# Single swaps in a nanobody against a C4-type zinc ribbon domain-containing protein

The target is a C4-type zinc ribbon domain-containing protein from unclassified bacteria.

Target sequence: MKNNQIELLILLQDILLMLKEAEEEEKQMGFKVEAREKLEKVRDDLAITIKPPLLGTFKRLCGKHRRSVVPVRNETCLGCFAKLPTSYVTRTRDDDSIFTCEQCGRILYWID

Starting nanobody, numbered sequentially along the chain: QVQLVESGGGLVQAGGSLRLSCGASGTIFSIAMMGWYRQASGKQRELVASILGNGILIYADSVKGRFTISRDNAKNTVYLQMNSLKPEDTAVYYCKARIHTLTEMVSYWGQGTQVTVSS

The two are predicted to dock like this:
């Protein structure tokens, strides 16, 4: 899904994790990693491209979880490892559908 | 485990060109970022160029217009084309990648490849 809102959200999550890693590297090494400011600009530019309700849900989840958008494998949420309802298997997973885990609330994407 | 292997370094005269390669091997679900950093003797490691999973490119100001980063997704390989090389480009160049393994994202560094630009 090249213009899928979920794909943009996964990328935003990756950038947030990279920024957290850069912060930890700076503390351990004692010097600033130059890329951090450029990543912050990319984060901000990317956030504008995500529909506000989805971004709001994502931000709320990030207050609770390190990873808020997680893959599904074998009917299982890979964030909390709960099994998903079988009704999720039969639903169309198009660009407009947003699925969340009933157990942990994380936003889901399928990797098959 | 994931390994990053750099190649393509060496000695080149000022104004010359080199192409660096970095291949990632091992258990890889997807790659969030691949990029190049460099460290000159006595200086801090700095970003040279990186490419994000969606294709966004980031360049250090000092190399913009002279260096080009590209990626072959089928081979999990990133390239750095370095043109118009200057003596101040002399450094050990390190490949870095952030890689998804389904349940986590982990950063890996290569061992480094020396680039020496003579005047």
């Amino acid at each position: 899904m090249k213009n899928n809102q979920i794909e943009l959200l996964i990328l935003l999550q990756d950038i947030l994790l990279m920024l957290k890693e850069a912060e930890e590297e700076e503390k351990q090494m004692g010097f600033k990693v130059e890329a951090r400011e450029k990543l912050e600009k990319v984060r901000d530019d990317l956030a504008i491209t995500i529909k506000p309700p989805l971004l709001g849900t994502f931000k709320r989840l990030c207050g609770k979880h390190r990873r808020s958008v997680v893959p599904v494998r074998n009917e299982t949420c890979l964030g909390c490892f709960a099994k998903l309802p079988t009704s999720y298997v039969t639903r169309t997973r198009d660009d407009d559908s947003i699925f969340t885990c009933e157990q942990c609330g994380r936003i889901l994407y399928w990797i098959d | 485990q994931v390994q990053l292997v750099e190649s393509g370094g060496g000695l080149v005269q000022a104004g010359g060109s080199l192409r660096l390669s970095c291949g990632a091997s091992g258990t890889i679900f997807s790659i969030a970022m691949m990029g190049w950093y460099r460290q000159a003797s006595g200086k801090q490691r700095e970003l040279v160029a990186s490419i994000l999973g969606n294709g966004i490119l980031i360049y250090a100001d000092s190399v913009k217009g002279r260096f080009t980063i590209s990626r072959d997704n089928a081979k999990n390989t990133v390239y750095l084309q370095m043109n118009s090389l200057k003596p101040e480009d002399t450094a050990v160049y390190y490949c870095k990648a952030r890689i998804h393994t389904l349940t986590e994202m982990v950063s890996y560094w290569g061992q480094g490849t020396q680039v020496t630009v003579s005047s």

All structures and binding outcomes here are computational predictions, not measurements.

## 1. Phe29→Tyr

Phe29→Tyr, in the binder's CDR1, is predicted to strengthen binding, and the variant becomes the incumbent. Phenylalanine rests against target Ile111, whereas tyrosine, with its added hydroxyl, makes no consistent contact with the target. The contacts do not explain the gain.

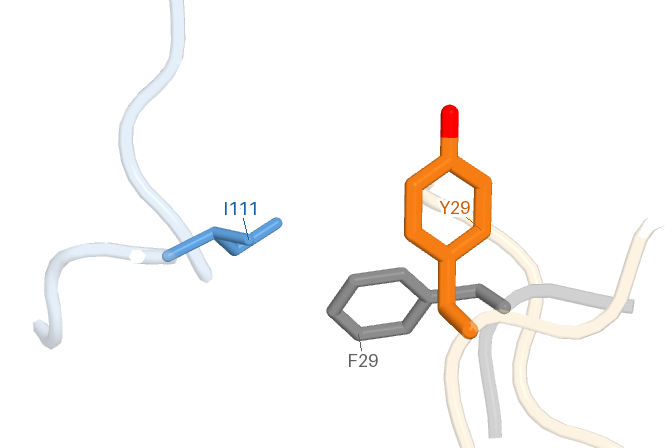
Phe29→Tyr beside target Ile111, with the old side chain in gray, the new one in orange and the target in blue. The close-ups each come from a single predicted structure, whose polar contacts are dashed; the discussion ignores those that don't recur across predictions.

## 2. Met105→Val

Met105→Val, in CDR3, leaves predicted binding about the same, so the incumbent stays. Methionine lies against target Asp14 and Leu17, while the shorter valine only grazes Asp14. Binder Thr103 gains contact with target Leu78, which may offset the lost packing.

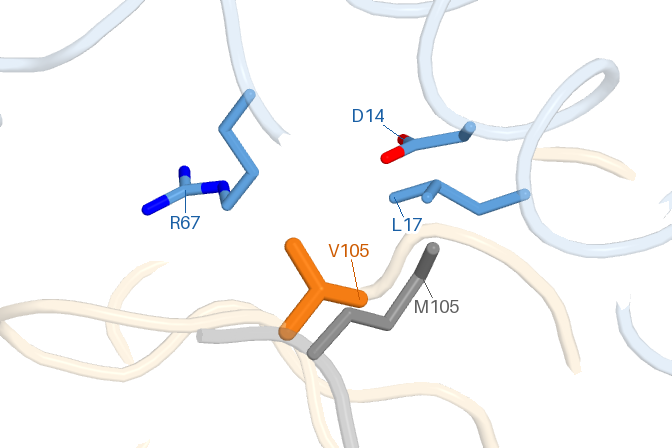
Met105→Val with target Asp14, Leu17 and Arg67.

## 3. Leu102→Gly

The CDR3 swap Leu102→Gly is predicted to destabilize the complex and is dropped. Leucine leans on target Arg73; glycine, lacking a side chain, merely brushes Pro71, Arg73, Leu78 and Ile111. Binder Arg98 gains a salt bridge to target Asp14, but binder Lys96 loses its bridge to target Glu21, and binder His100 its hydrogen bond to Asp14. Lost packing and a more flexible loop may both contribute.

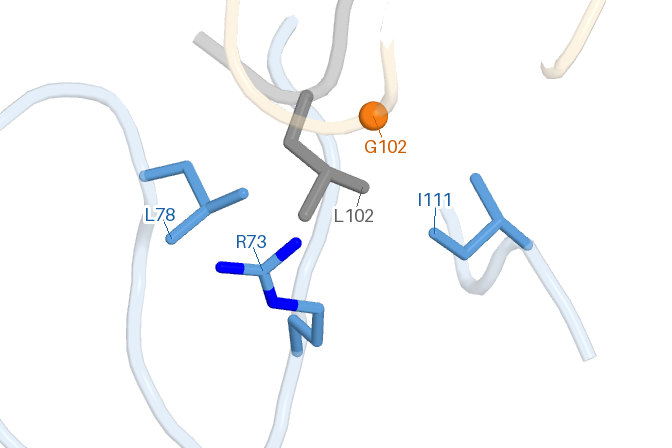
Leu102→Gly with target Arg73, Leu78 and Ile111.

## 4. Ser107→Phe

Ser107→Phe, also in CDR3, is predicted to weaken binding sharply and is discarded. Serine hydrogen-bonds to Glu21 on a target helix. The variant yields no reliable bound structure, so its contacts are unknown, but phenylalanine cannot form that bond and may be too bulky here.

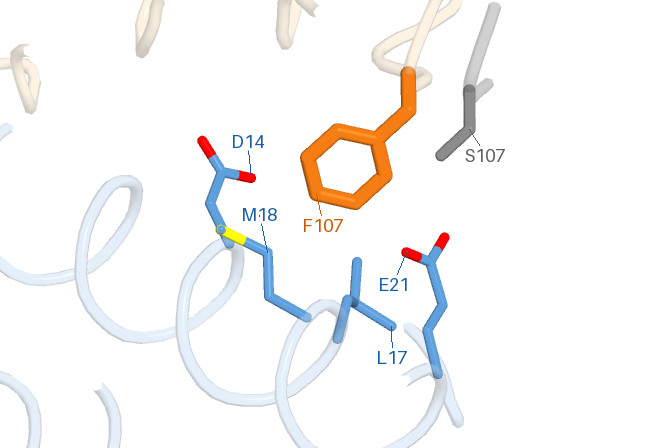
Ser107→Phe with target Asp14, Leu17, Met18 and Glu21.

## 5. Leu52→Arg

With Leu52→Arg in CDR2, the complex is predicted to be greatly destabilized, and the incumbent stands. Leucine makes a hydrophobic contact with target Met18. The variant cannot be placed on the target with confidence; a long, charged side chain plausibly fits this nonpolar surface poorly.

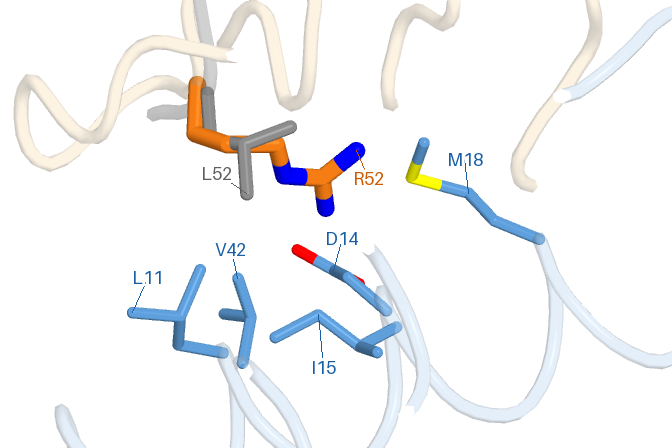
Leu52→Arg, laid onto the earlier design's pose, with target Leu11, Ile15, Met18 and Val42.

## 6. Leu102→Thr

Leu102→Thr is predicted to weaken binding and is not kept. The smaller, more polar threonine gives up leucine's contact with target Arg73 and only skims Leu78. As with glycine, the salt bridge from binder Lys96 to target Glu21 disappears, suggesting that this position influences how the rest of CDR3 sits.

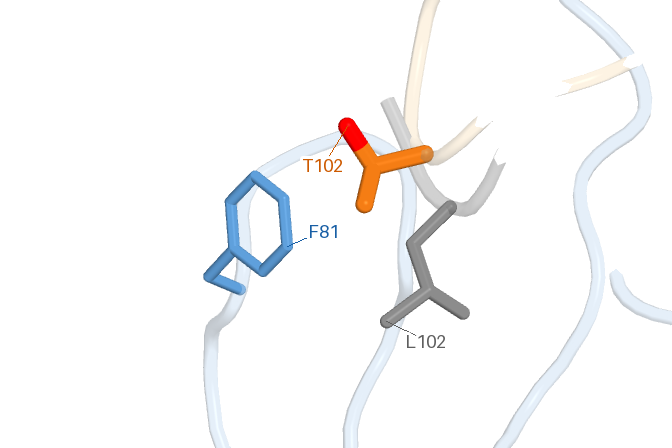
Leu102→Thr with target Phe81, the old binder laid onto the new pose.

## 7. Leu102→Gln

Leu102→Gln is predicted to destabilize the complex severely, leaving the incumbent in place. Glutamine preserves the packing against target Arg73 and even adds a hydrogen bond to it, so the contacts do not account for the loss. One possibility is that leucine's nonpolar character matters more than simply reaching Arg73.

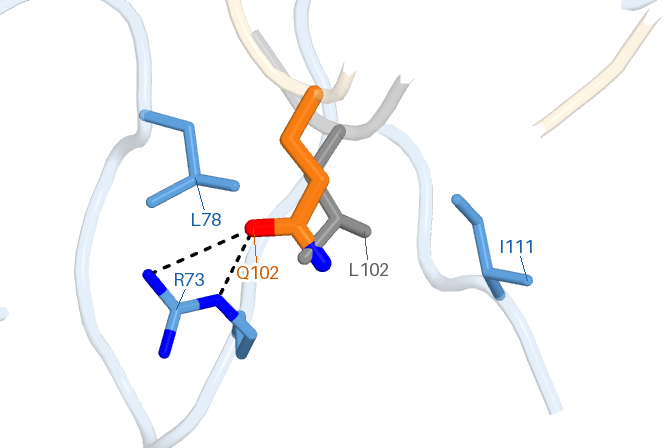
Leu102→Gln with target Arg73, Leu78 and Ile111.

## 8. Met105→Phe

Weaker binding is predicted for Met105→Phe, which is set aside. Phenylalanine meets the same target residues as methionine, Asp14 and Leu17, so the contacts offer no clear cause. Since valine is tolerated, the rigid, bulky ring may sit less comfortably against this helix than an aliphatic side chain.

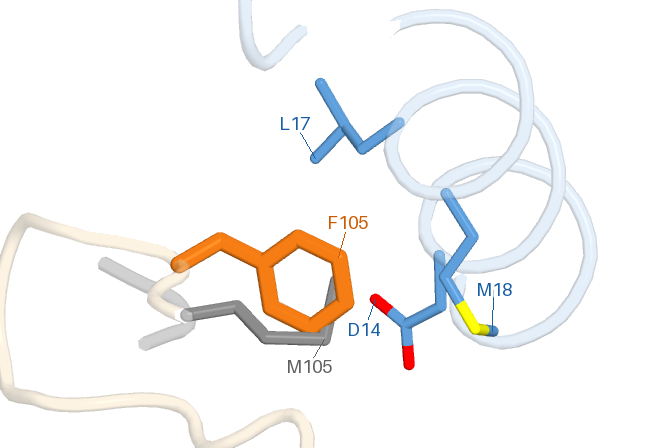
Met105→Phe with target Asp14, Leu17 and Met18.

## 9. Leu52→Tyr

Leu52→Tyr is predicted to destabilize the complex and is not carried forward. Tyrosine trades leucine's contact with target Met18 for contacts with Leu11 and Ile15. Binder Ile58 gains contact with target Val42, while binder Lys96 loses its salt bridge to target Glu21. The larger ring appears to shift the fit unfavorably.

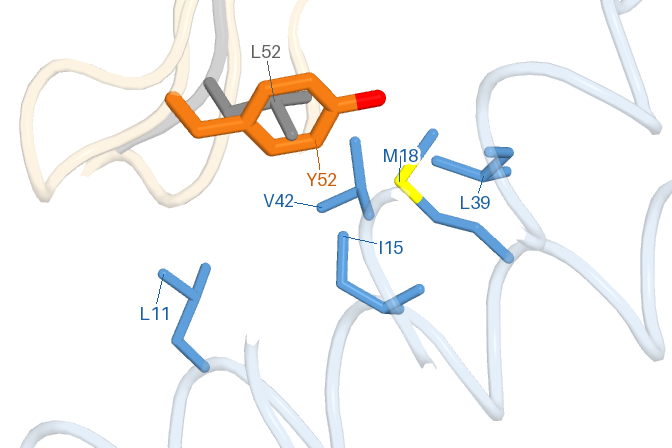
Leu52→Tyr with target Leu11, Ile15, Met18, Leu39 and Val42.

## 10. Ser107→Ala

For Ser107→Ala, binding is predicted to weaken, and the incumbent holds. Alanine lacks the hydroxyl that bonds to target Glu21 and hardly reaches that residue. In the framework, binder Gln44 gains contact with target Met29, and binder Asp61 forms a backbone hydrogen bond to target Glu34, though their negative charges also come close. Both replacements of Ser107 remove the hydroxyl, suggesting that its hydrogen bond matters.

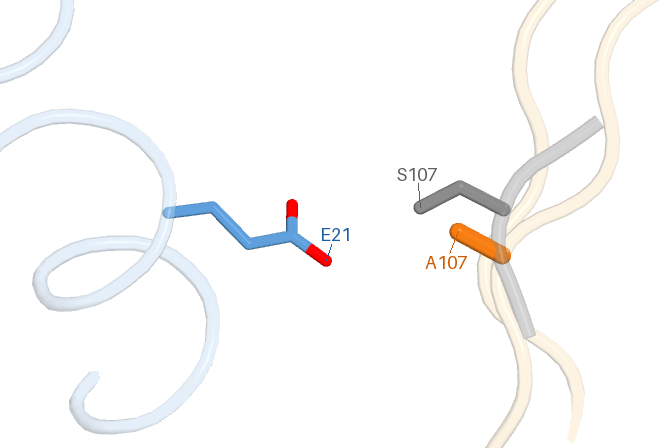
Ser107→Ala with target Glu21.

## 11. Leu102→Ser

Leu102→Ser is predicted to weaken binding greatly and is rejected. Serine makes only glancing contact with target Arg73 and Leu78, although binder Ile58 gains contact with target Val42. Every replacement tried at position 102 is smaller or more polar than leucine, and each fares worse, pointing to a preference for hydrophobic bulk.

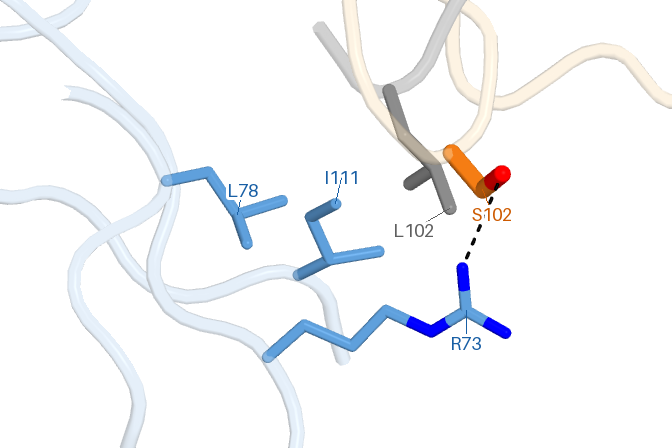
Leu102→Ser with target Arg73, Leu78 and Ile111.

## 12. Leu52→Ile

Leu52→Ile is predicted to stabilize the complex, and this variant, which retains Tyr29, becomes the incumbent. Isoleucine keeps the contact with target Met18, while binder Asn54 loses its contact with target Leu11. No new contact explains the gain. Unlike arginine or tyrosine, isoleucine preserves leucine's size and nonpolar character, and its branching nearer the backbone may suit the surface better.

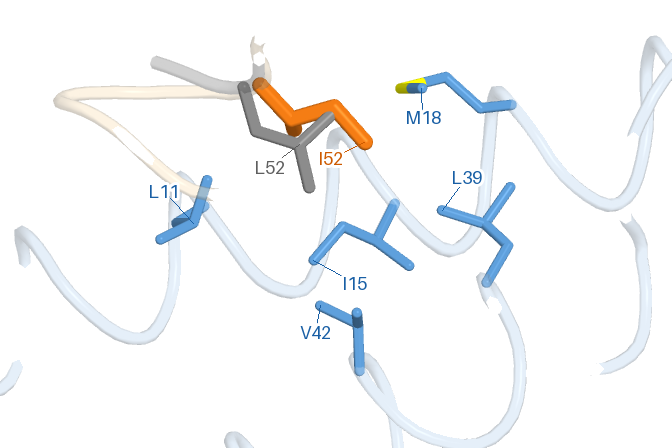
Leu52→Ile with target Leu11, Ile15, Met18, Leu39 and Val42.

## 13. Thr103→Gln

The CDR3 swap Thr103→Gln is predicted to weaken binding and is dropped. Both residues make a backbone hydrogen bond to target Arg67 and lie against Phe81, so the contacts leave the loss unexplained. The longer, more flexible glutamine may cost more to hold in place.

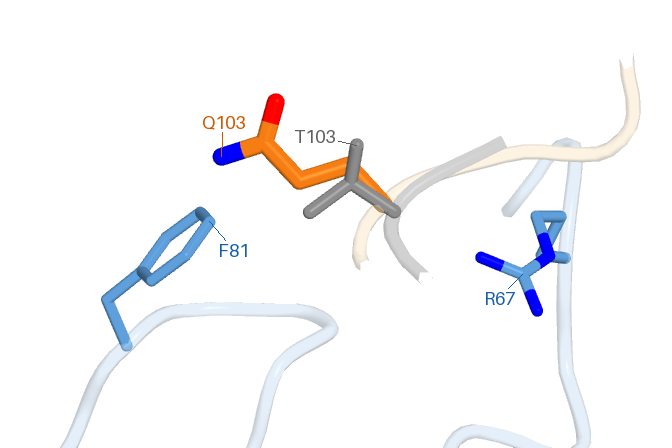
Thr103→Gln with target Arg67 and Phe81.

## 14. Arg98→His

Stronger binding is predicted for Arg98→His in CDR3, and the swap joins Tyr29 and Ile52 in a new incumbent. Histidine keeps arginine's contact with target Met18 and replaces the salt bridge to Glu21 with a hydrogen bond. Binder Tyr37, Thr103 and Met105 gain contacts with target Ala35, Leu78 and Met18, respectively. Binder Ala32 eases away from target Asp14, and binder Tyr29 from target Ile111, which it contacts in the preceding incumbent. The shorter side chain may let neighboring residues settle closer.

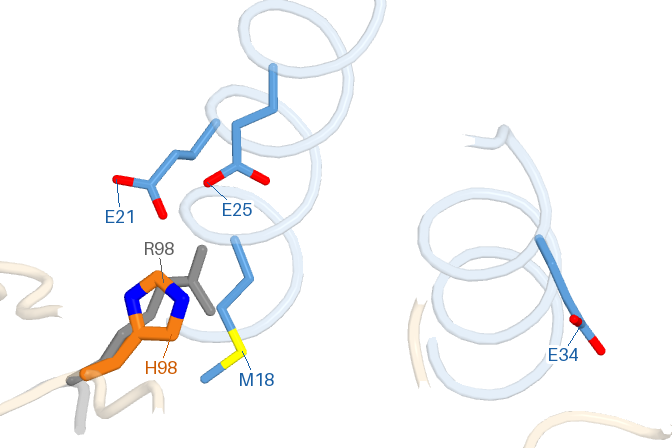
Arg98→His with target Met18, Glu21, Glu25 and Glu34.

## 15. Ala32→Trp

Ala32→Trp, in CDR1, is predicted to destabilize the complex heavily and is discarded. Alanine sits in light contact with target Asp14 and Met18, whereas tryptophan presses against Ile10 and Asp14. Binder Tyr37 loses contact with target Ala35, and binder Met105 with target Met18, as though the large ring props the surfaces apart.

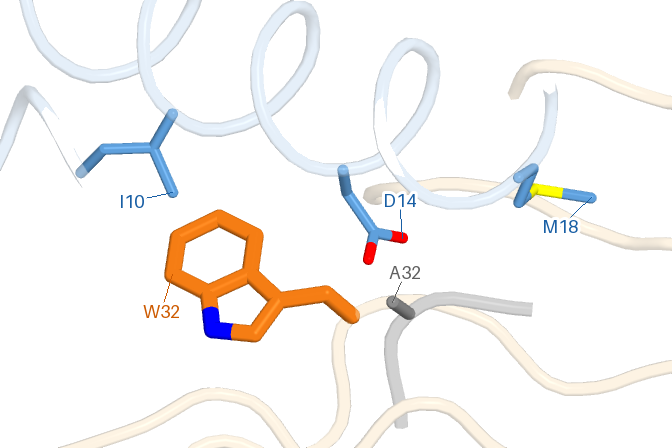
Ala32→Trp with target Ile10, Asp14 and Met18.

## 16. Met33→Val

Binding is predicted to weaken with Met33→Val in CDR1, so the incumbent remains. Valine still meets target Met18, and binder Tyr29 regains target Ile111. However, binder Tyr37 loses target Ala35, and binder Gln44 loses both its hydrogen bond to the backbone of target Gly30 and its contact with Lys32. The shorter side chain may tilt the nanobody at the expense of these framework contacts.

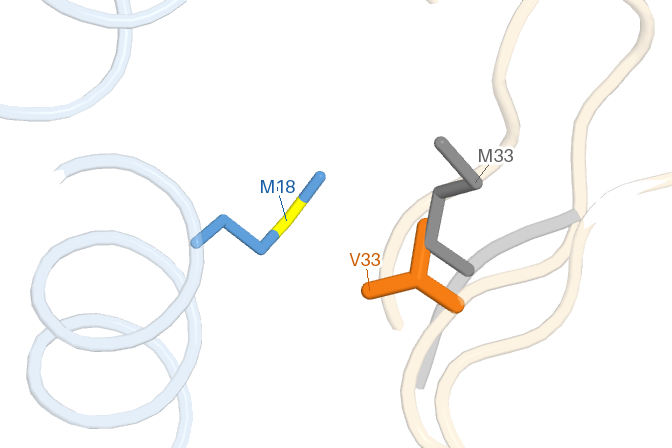
Met33→Val with target Met18.

## 17. Tyr29→His

Tyr29→His makes little difference to the predicted stability of the complex, and tyrosine is retained. Tyrosine only grazes target Ile111 in the incumbent, and histidine has no lasting target contact, consistent with a peripheral position. Binder Thr103 loses contact with target Phe81 at no evident cost.

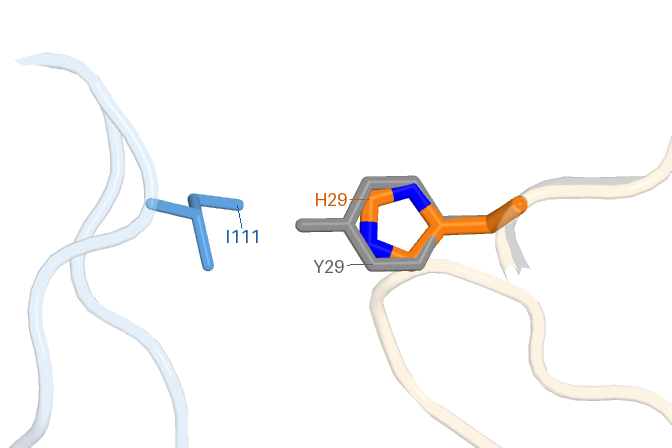
Tyr29→His with target Ile111.

## 18. His100→Asn

Predicted binding is essentially unchanged by His100→Asn in CDR3, and the incumbent stays. Asparagine preserves histidine's hydrogen bond to target Asp14, while binder Ala32 and Asn54 regain contact with target Asp14 and Leu11, respectively. The ability to donate a hydrogen bond seems more important here than the ring.

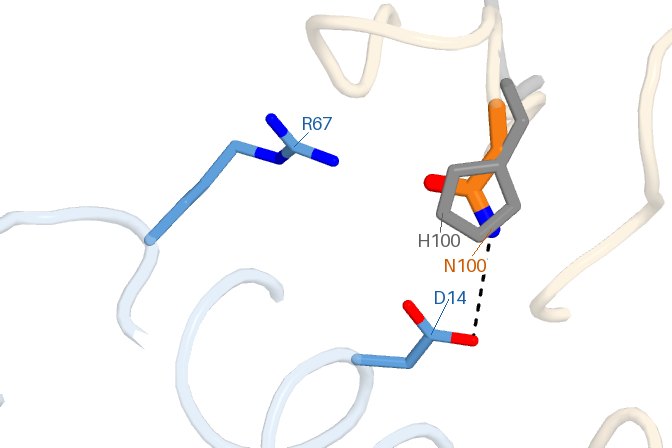
His100→Asn with target Asp14 and Arg67.

## 19. His98→Tyr

His98→Tyr is predicted to be roughly neutral for binding and is not adopted. Like histidine, tyrosine lies against target Met18 and hydrogen-bonds to Glu21; its additional packing against Glu21 brings no clear benefit. Either polar aromatic appears able to serve both target residues.

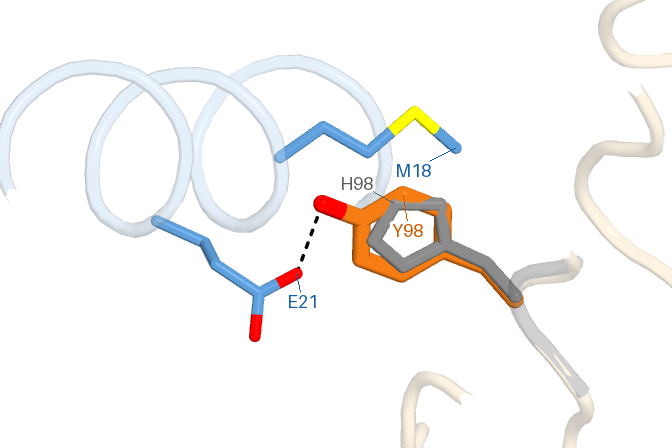
His98→Tyr with target Met18 and Glu21.

## The final design and what the target favors

The best design carries Phe29→Tyr, Leu52→Ile and Arg98→His. It is predicted to bind far more strongly than the starting nanobody, with a confidently modelled interface.

Final sequence: QVQLVESGGGLVQAGGSLRLSCGASGTIYSIAMMGWYRQASGKQRELVASIIGNGILIYADSVKGRFTISRDNAKNTVYLQMNSLKPEDTAVYYCKAHIHTLTEMVSYWGQGTQVTVSS

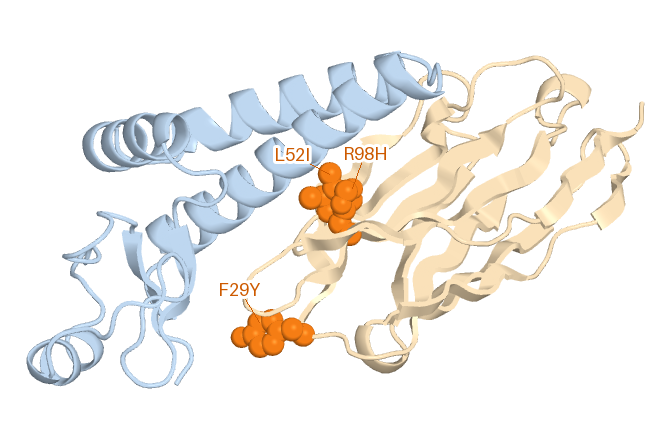
The final complex, with the target in pale blue, the binder in pale orange and side chains that differ from the start as orange spheres.

The predictions favor close nonpolar packing around target Met18, supplied by binder Met33, Ile52, His98 and Met105. Position 52 does best with isoleucine, and position 33 prefers methionine to valine, while position 105 accepts either.

The acidic residues along the same target helix favor hydrogen-bond donors. Target Asp14 accepts histidine or asparagine at binder position 100. Target Glu21 pairs with serine at 107 and with histidine or tyrosine at 98, and binder Lys96 forms salt bridges to both Glu21 and Glu25. An acidic partner does not always call for more positive charge, as histidine outperforms arginine at 98.

At the CDR3 tip, the predictions favor Leu102 against target Arg73 and Ile111, and the compact Thr103 against target Leu78 and Phe81. Binder Ile56 and Ile58 cover target Val42, and framework residues extend the interface over target Gly30 to Lys38, although the swaps test neither group directly.

The predictions argue against large rings at binder positions 32, 52, 105 and 107, arginine at 52, small or polar residues at 102, glutamine at 103, and loss of the hydroxyl at 107.